# Designing a minibinder against NusB

The site on NusB posed a problem of mixed chemistry. Leucines and aromatic rings lay among glutamines and charged side chains, so a binder had to cover greasy surface without stranding polar groups away from water. The target was this transcription antitermination protein from Alphaproteobacteria, and the binder was a helical miniprotein of 63 residues.

Target sequence: MAAGDKAAGPAGQGRSTARLAAVQALYQIELSDAAIEAVIEEFLAHRIGREIEGAQYAEADREHFKWLVRNASERIDELDECLGGALDTGWSVSRLGALMRALLRAATIELMARPDIPARVVMNEYVELAGAFFSRREPAFVNAALDTLARRLRAGEFVSPDDAGGDVRSSAGR

Starting binder: RRNYSRSERLFIEFARLHNRLMFGDLDPEEREEIAEELLEVLSKLAEEDPDYYRWAIKIIFRI

Here is the predicted structure of the unmutated complex.
Amino acid sequence: MAAGDKAAGPAGQGRSTARLAAVQALYQIELSDAAIEAVIEEFLAHRIGREIEGAQYAEADREHFKWLVRNASERIDELDECLGGALDTGWSVSRLGALMRALLRAATIELMARPDIPARVVMNEYVELAGAFFSRREPAFVNAALDTLARRLRAGEFVSPDDAGGDVRSSAGR
Amino acid sequence: RRNYSRSERLFIEFARLHNRLMFGDLDPEEREEIAEELLEVLSKLAEEDPDYYRWAIKIIFRI
């Protein structure tokens, strides 16, 4: 349905592309010795978009991408501590695969440091990415972890049990 | 339900398969099947999006 239209304004759509690219860049950074800024530059040149005349949308997309990669890379210890506390018993950040870790770190930094973006928007975007990257239990795992994180980091946005878990059908029947 | 471009879909599939090979709990038959699938995705990337193909190669060789 059309719930994403309001959240998917120019900045919102740009941020979705930025999130996909950021997860990919963080995956590369963890797997290689590539310098963070070199990875960012390569992505900006080839993957997030080339210069598009007159398009503020592309610029906002590129700025969010840079912000995500830099902040998730520079604050790993803080992110992993916060994320580790949100994982189910028996799980630790070190036991995650690198792609899952990249995804959850990006989501966590947005929840921690971007109060201007609603927690449920962040959660929905990264659960969607988890569904694109993984096909089995991983999206549910991501949803559970992010729900715990969001309730801790953004308690004021979660004042009712009806808000738990979000609504994938744009509130059409929930 | 996000609309991914063809190149984004291929790249997402590459990342999924590569992550399973490197970090998944696969038996030898599963590993061979996933490796074959990865090579097919790489072939499509090489044909359809050389920039993503070059990035995928960097991931494989950890460059």
């Amino acid at each position: 349905m059309a719930a994403g239209d309001k959240a998917a304004g120019p900045a919102g759509q740009g941020r979705s592309t930025a999130r996909l690219a950021a997860v990919q860049a963080l995956y590369q950074i963890e797997l290689s010795d590539a310098a963070i800024e070199a990875v960012i530059e390569e992505f900006l040149a080839h993957r997030i978009g080339r210069e598009i005349e007159g398009a503020q949308y592309a610029e906002a997309d590129r700025e969010h991408f840079k912000w995500l990669v830099r902040n998730a890379s520079e604050r790993i210890d803080e992110l992993d501590e916060c994320l580790g506390g949100a994982l189910d018993t028996g799980w630790s950040v070190s036991r995650l695969g690198a792609l899952m870790r990249a995804l959850l770190r990006a989501a966590t930094i947005e929840l921690m440091a971007r109060p201007d973006i609603p927690a449920r928007v962040v959660m929905n975007e990264y659960v969607e990415l988890a569904g694109a990257f993984f096909s089995r239990r991983e999206p549910a795992f991501v949803n559970a972890a992010l729900d715990t994180l969001a309730r801790r980091l953004r308690a004021g946005e979660f004042v009712s049990p009806d808000d738990a878990g979000g609504d994938v059908r744009s509130s059409a029947g929930r | 339900r996000r609309n991914y471009s063809r190149s984004e879909r291929l790249f997402i599939e590459f990342a999924r398969l590569h992550n399973r090979l490197m970090f998944g709990d696969l038996d030898p038959e599963e590993r061979e099947e996933i490796a074959e699938e990865l090579l097919e995705v790489l072939s499509k990337l090489a044909e359809e999006d050389p920039d993503y193909y070059r990035w995928a190669i960097k991931i494989i060789f950890r460059i």

All structures and binding outcomes here were computed, and none was measured. Each candidate was made from the best design so far, called the reference, and compared with it. Mutations always refer to the binder.

In the starting model, binder helix 1 lay across the target's L20, Q24, Y27 and F133, while helix 3 met its Q28, E42, H46 and R47.

## 1. R1K, I12D, W55L

With R1K, I12D and W55L on the binder, predicted binding fell far below the reference. No reliable pose emerged, so only the old contacts could be read. R1 had merely grazed target E128, but I12 had rested on the target's L20, A132 and F133. W55 had covered its Q24, Q28, F43 and R47 and hydrogen-bonded to Q28. A carboxylate in a nonpolar patch and the loss of a broad ring were both plausible costs.

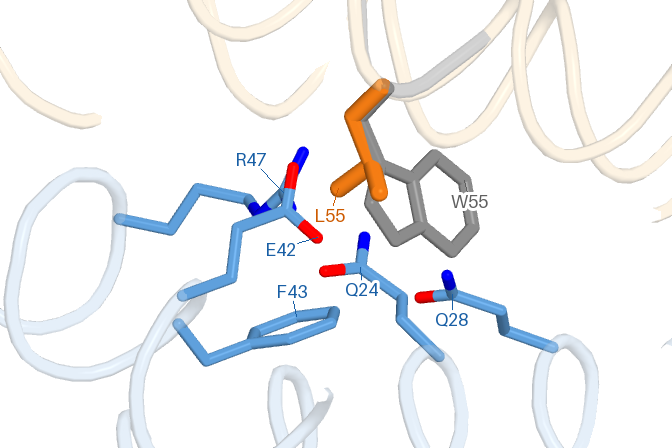
W55L, laid onto the earlier pose near target Q24, Q28, F43 and R47, with the old side chain gray, the new one orange and target residues blue. Here and below, any dashes link polar atoms that lie close in one sampled model; a bond that most other predictions lack is treated as absent in the text.

## 2. E8M, A15L, W55F

The E8M, A15L, W55F candidate was predicted to engage the target far more strongly, and it became the reference. In helix 1, M8 kept the glutamate's contact with target L20 and added Q24 and E51. L15 reached beyond target F133 to Q24 and Y27. In helix 3, F55 gave up the tryptophan's hydrogen bond and settled against target E42, H46 and R47.

Binder S5 also gained hydrogen bonds to the target backbone at R50 and E51. Fuller nonpolar packing probably helped, though no single mutation could be credited.

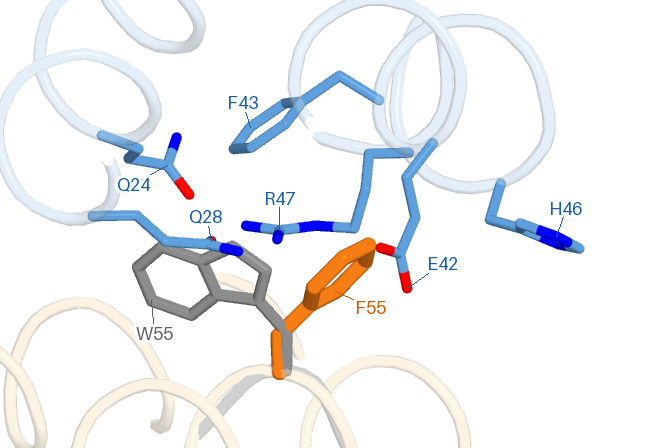
W55F among target Q24, Q28, E42, F43, H46 and R47.

## 3. M8E, F11K, R62G

Together, M8E, F11K and R62G seemed to hurt predicted binding. E8 retained only target L20, and K11 barely reached the target's Q24 and R47, against which the phenylalanine had packed. Position 62, in the tail, was marginal before and after. The S5 hydrogen bonds also vanished. Placing charges where nonpolar side chains had fitted was the likeliest cause.

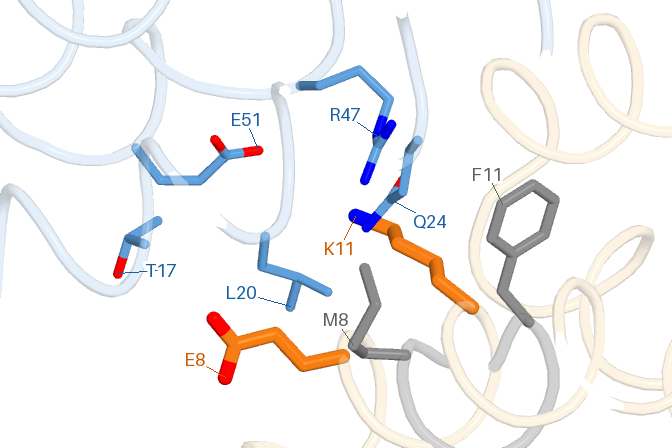
M8E and F11K near target L20, Q24, R47 and E51.

## 4. F11P, I59M, R62P

For F11P, I59M and R62P, the computed verdict was strongly destabilizing for binding. P11 lost target R47 and scarcely met Q24. In helix 3, M59 moved from target Q28 to Y27, while P62 made no lasting contact. Proline lacks a backbone NH, so it may have distorted helix 1 as well as removing an aromatic ring.

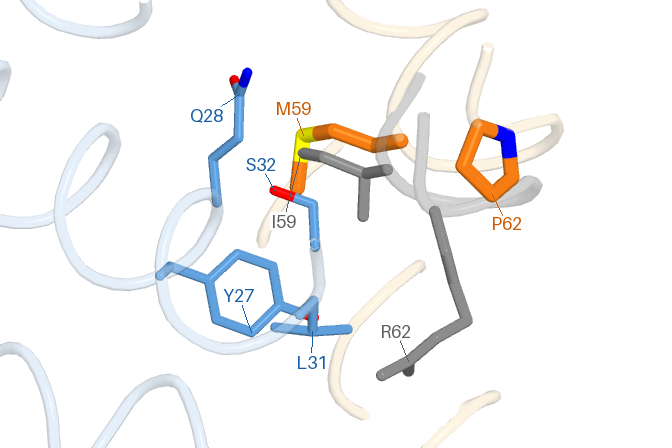
I59M and R62P near target Y27, Q28, L31 and S32.

## 5. L39Q, D49S, I59V

With L39Q, D49S and I59V, predicted binding weakened. Position 39, in helix 2, had no stable target contact in either form, and V59 still touched target Q28. The clearest direct loss was the salt bridge from binder loop residue D49 to target R50, which neutral serine could not replace. The S5 hydrogen bonds to the same target loop went too.

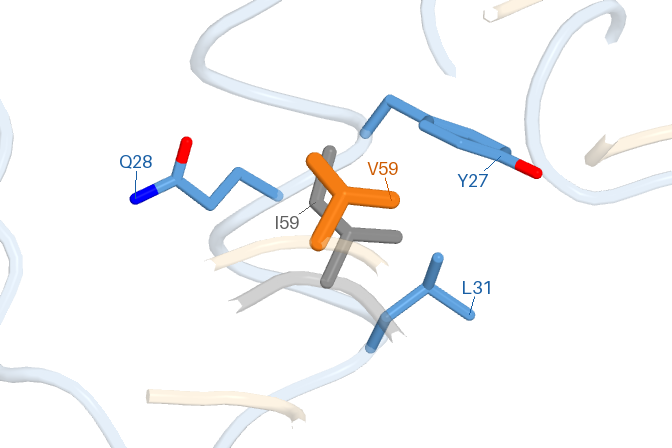
I59V beside target Y27, Q28 and L31.

## 6. S7A, D51P

S7A and D51P on the binder brought predicted binding below the reference. Neither serine nor alanine at position 7 held on to the target. D51, in helix 3, had formed a salt bridge with target R50, which proline only brushed. This suggested that the arginine favored acidic partners, although an effect on the binder's helices remained possible.

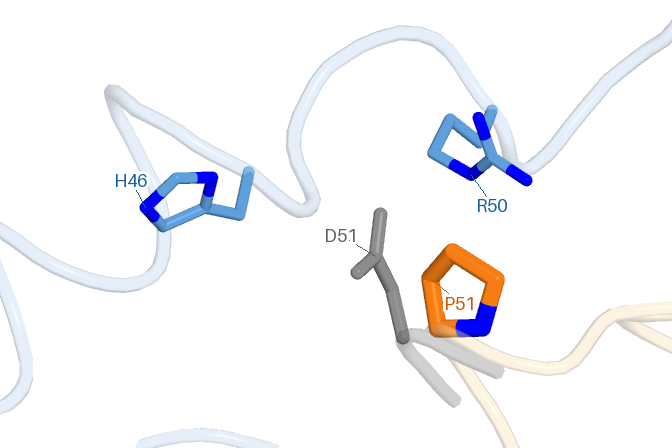
D51P near target H46 and R50.

## 7. M8R, I63Y

The M8R, I63Y candidate's predicted engagement faded sharply. R8 kept target L20 and formed a salt bridge with E51, but lost the packing on Q24, and binder S5 lost its hydrogen bonds. The terminal residue only skimmed the target in either form. A new ion pair was evidently not enough, perhaps because it came at the expense of a close fit beside the target loop.

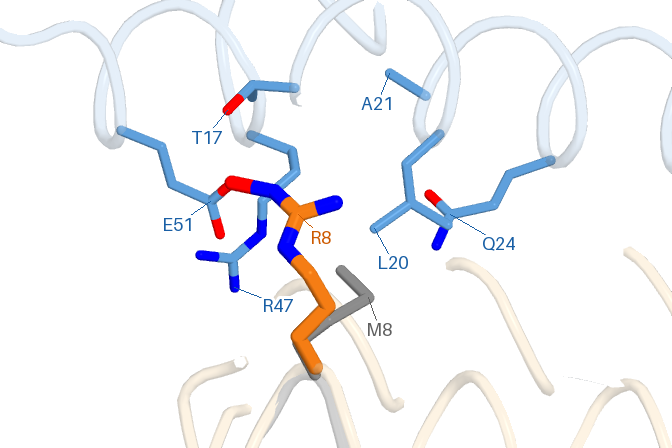
M8R among target L20, Q24, R47 and E51.

## 8. S43A, R62G

The S43A and R62G pair seemed to help predicted binding, and this candidate became the reference. The contacts did not explain why. Position 43 had no persistent target partner, and position 62 grazed target L31, S32 and D33 both before and after. Alanine's preference for helices might have steadied helix 2, but that was conjecture.

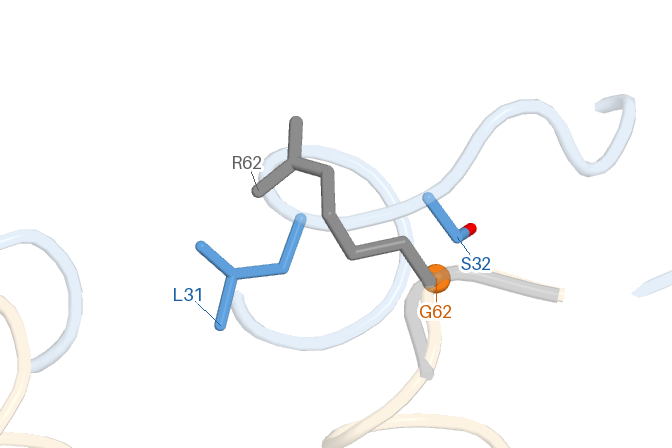
R62G near target L31 and S32.

## 9. D49S, I60L

D49S with I60L was judged strongly destabilizing for modelled binding. S49 again gave up the salt bridge to target R50, while position 60, in helix 3, had no regular target contact with either side chain. The binder's N-terminal loop also loosened: N3 lost its backbone bond to target E53, Y4 left I52, and S5 lost its bond to R50. New contacts with target H46 and R47 apparently did not compensate.

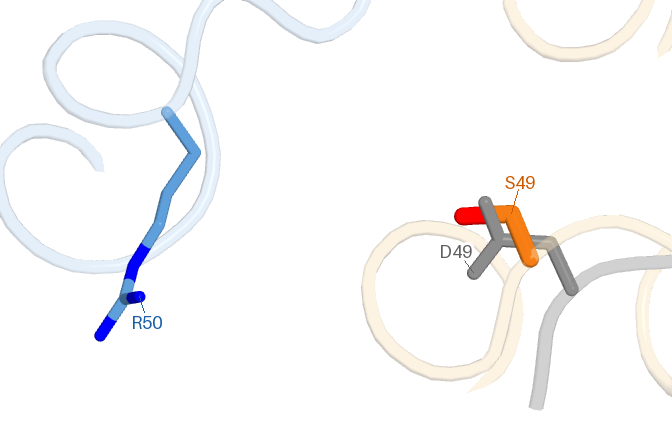
D49S beside target R50.

## 10. F11K, D51P

With F11K and D51P, predicted binding weakened greatly. K11 lost target R47 and hardly touched Q24. P51 leaned on target H46 and no longer paired with R50, and N-terminal contacts were lost again. An aromatic face can lie along an arginine, whereas lysine brings a like charge, which may explain why it suited position 11 poorly.

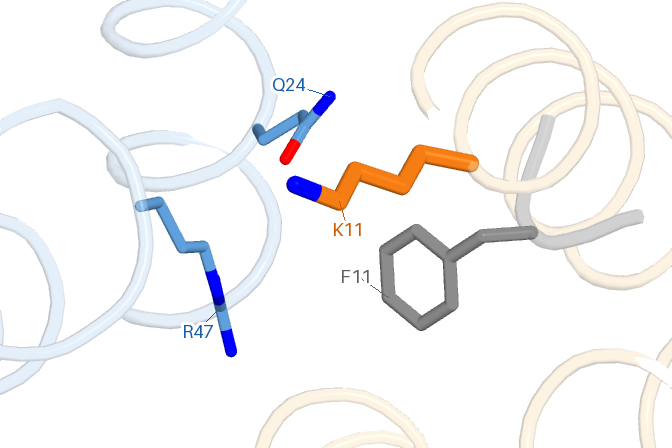
F11K near target Q24 and R47.

## 11. D51P, I59V

D51P and I59V on the binder lowered predicted binding relative to the reference. P51 had no lasting target contact, and the shorter V59 packed on target Y27 in place of Q28. Every candidate carrying D51P had lost its bridge to target R50 and fared worse, which implicated the aspartate without isolating it.

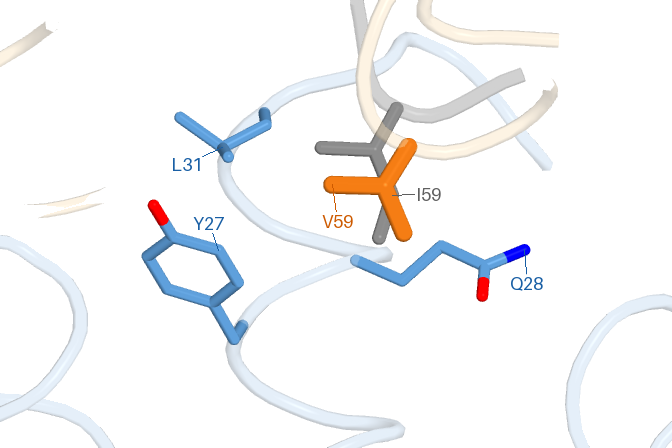
I59V near target Y27, Q28 and L31.

## 12. K58R, I60L

The K58R, I60L candidate's engagement was predicted to drop steeply. R58, in helix 3, preserved the lysine's salt bridge to target E42, and L60 remained off the interface, so the contacts offered no explanation. I60L had also been present in candidate 9, raising the possibility that side-chain shape here mattered to the binder's own packing.

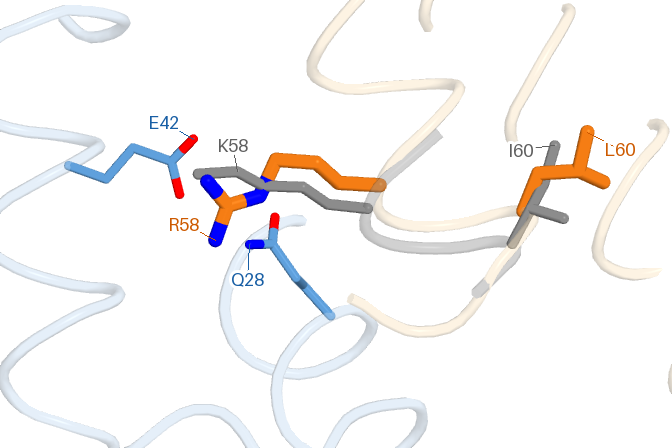
K58R and I60L, with target Q28 and E42.

## 13. S7A, M8E, I59V

Combining S7A, M8E and I59V seemed to hurt predicted binding badly. A7 had no steady partner, and V59 touched target Y27 as well as Q28. E8 again kept target L20 but lost Q24 and E51, and binder N3, Y4 and S5 lost contacts with the target loop. Repulsion from target E51 was plausible, but arginine had also fared poorly, so methionine's neutral, flexible chain seemed the better explanation.

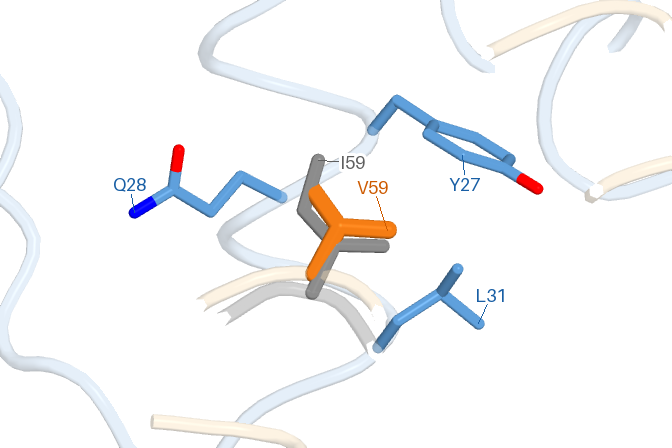
I59V with target Y27, Q28 and L31.

## 14. L15A, D49N

The computed verdict on L15A with D49N was a large loss of binding. A15 still touched target F133 but no longer reached Y27. N49, similar to aspartate in size but uncharged, lost the bridge to target R50. Binder R2, N3 and Y4 also shed contacts. Reduced nonpolar bulk and the missing charge could each have contributed.

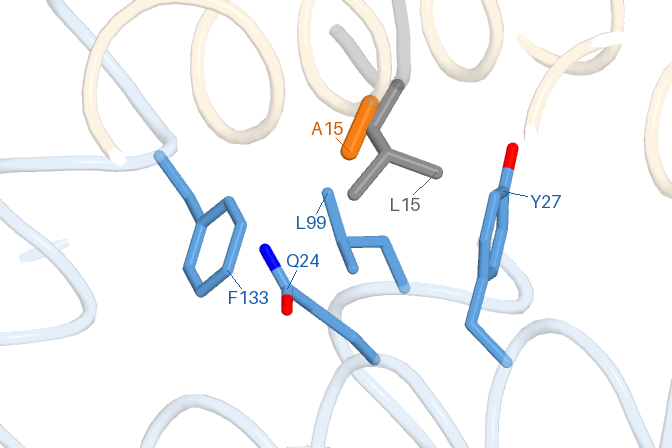
L15A among target Q24, Y27, L99 and F133.

## 15. M8E, F11K, I60L

With M8E, F11K and I60L, predicted binding weakened markedly. The binder shifted on the target. E8 touched target L20 and hydrogen-bonded to T17, but lost Q24 and E51. K11 only skirted target Q24 and R47, and L60 stayed clear. Binder Y4 left target L20 and I52. As in candidate 3, charges at positions 8 and 11 appeared to undermine the seating of helix 1.

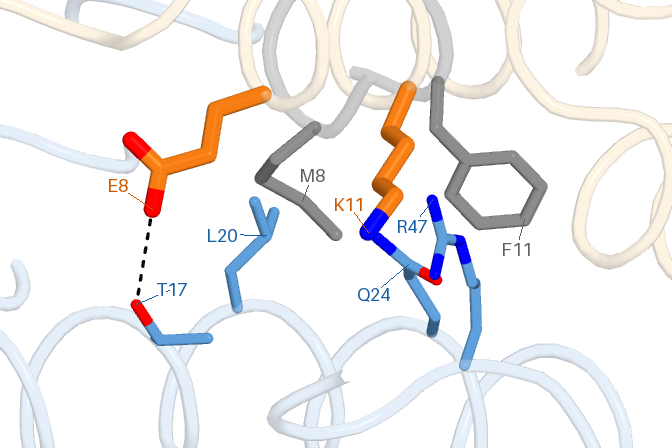
M8E and F11K near target T17, L20, Q24 and R47, with the old binder laid onto the new pose.

## 16. S5G, F55M

S5G and F55M on the binder left predicted binding far below the reference. G5 lost the serine's hydrogen bonds to the target backbone at R50 and E51, and neighboring N3 and Y4 lost their hold on that loop. M55 kept target E42 and R47 but exchanged H46 for F43. Glycine's flexibility and missing hydroxyl probably mattered, although the lost ring could have as well.

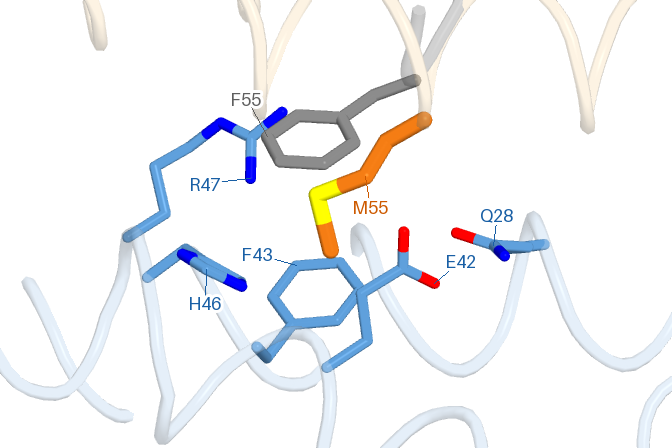
F55M among target E42, F43, H46 and R47.

## The resulting design

Candidate 8 was the best overall, with a confidently modelled interface and far better predicted binding than the start. It carried E8M, A15L, W55F, S43A and R62G.

Final binder: RRNYSRSMRLFIEFLRLHNRLMFGDLDPEEREEIAEELLEVLAKLAEEDPDYYRFAIKIIFGI

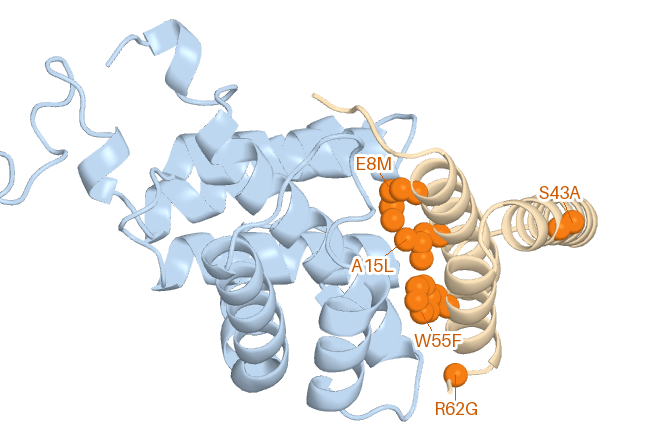
The final complex, with the target pale blue, the binder pale orange and side chains that differ from the start as orange spheres.

## What the predictions favored

Because mutations came in groups, these preferences were inferences. Along helix 1, the predictions favored substantial nonpolar side chains: M8 against target L20, Q24 and E51, F11 against Q24 and R47, I12 against F133, and L15 against Y27 and F133. Binder H18, N19 and F23 extended the interface around target Y27 and L99, but were never varied.

In helix 3, they favored phenylalanine at position 55, against target E42, H46 and R47, and isoleucine at 59, against Q28. They also favored complementary charges, with binder D49 and D51 facing target R50 and K58 facing E42. At the N-terminus, binder N3, Y4 and S5 held the target loop from R50 to E53, largely through backbone hydrogen bonds.

The changes to avoid, on these predictions, were charges at positions 8, 11 or 12, proline at 11 or 51, alanine at 15, glycine at 5, and removal of the acids facing target R50. Even the mild-looking I60L appeared only in candidates predicted to bind far worse.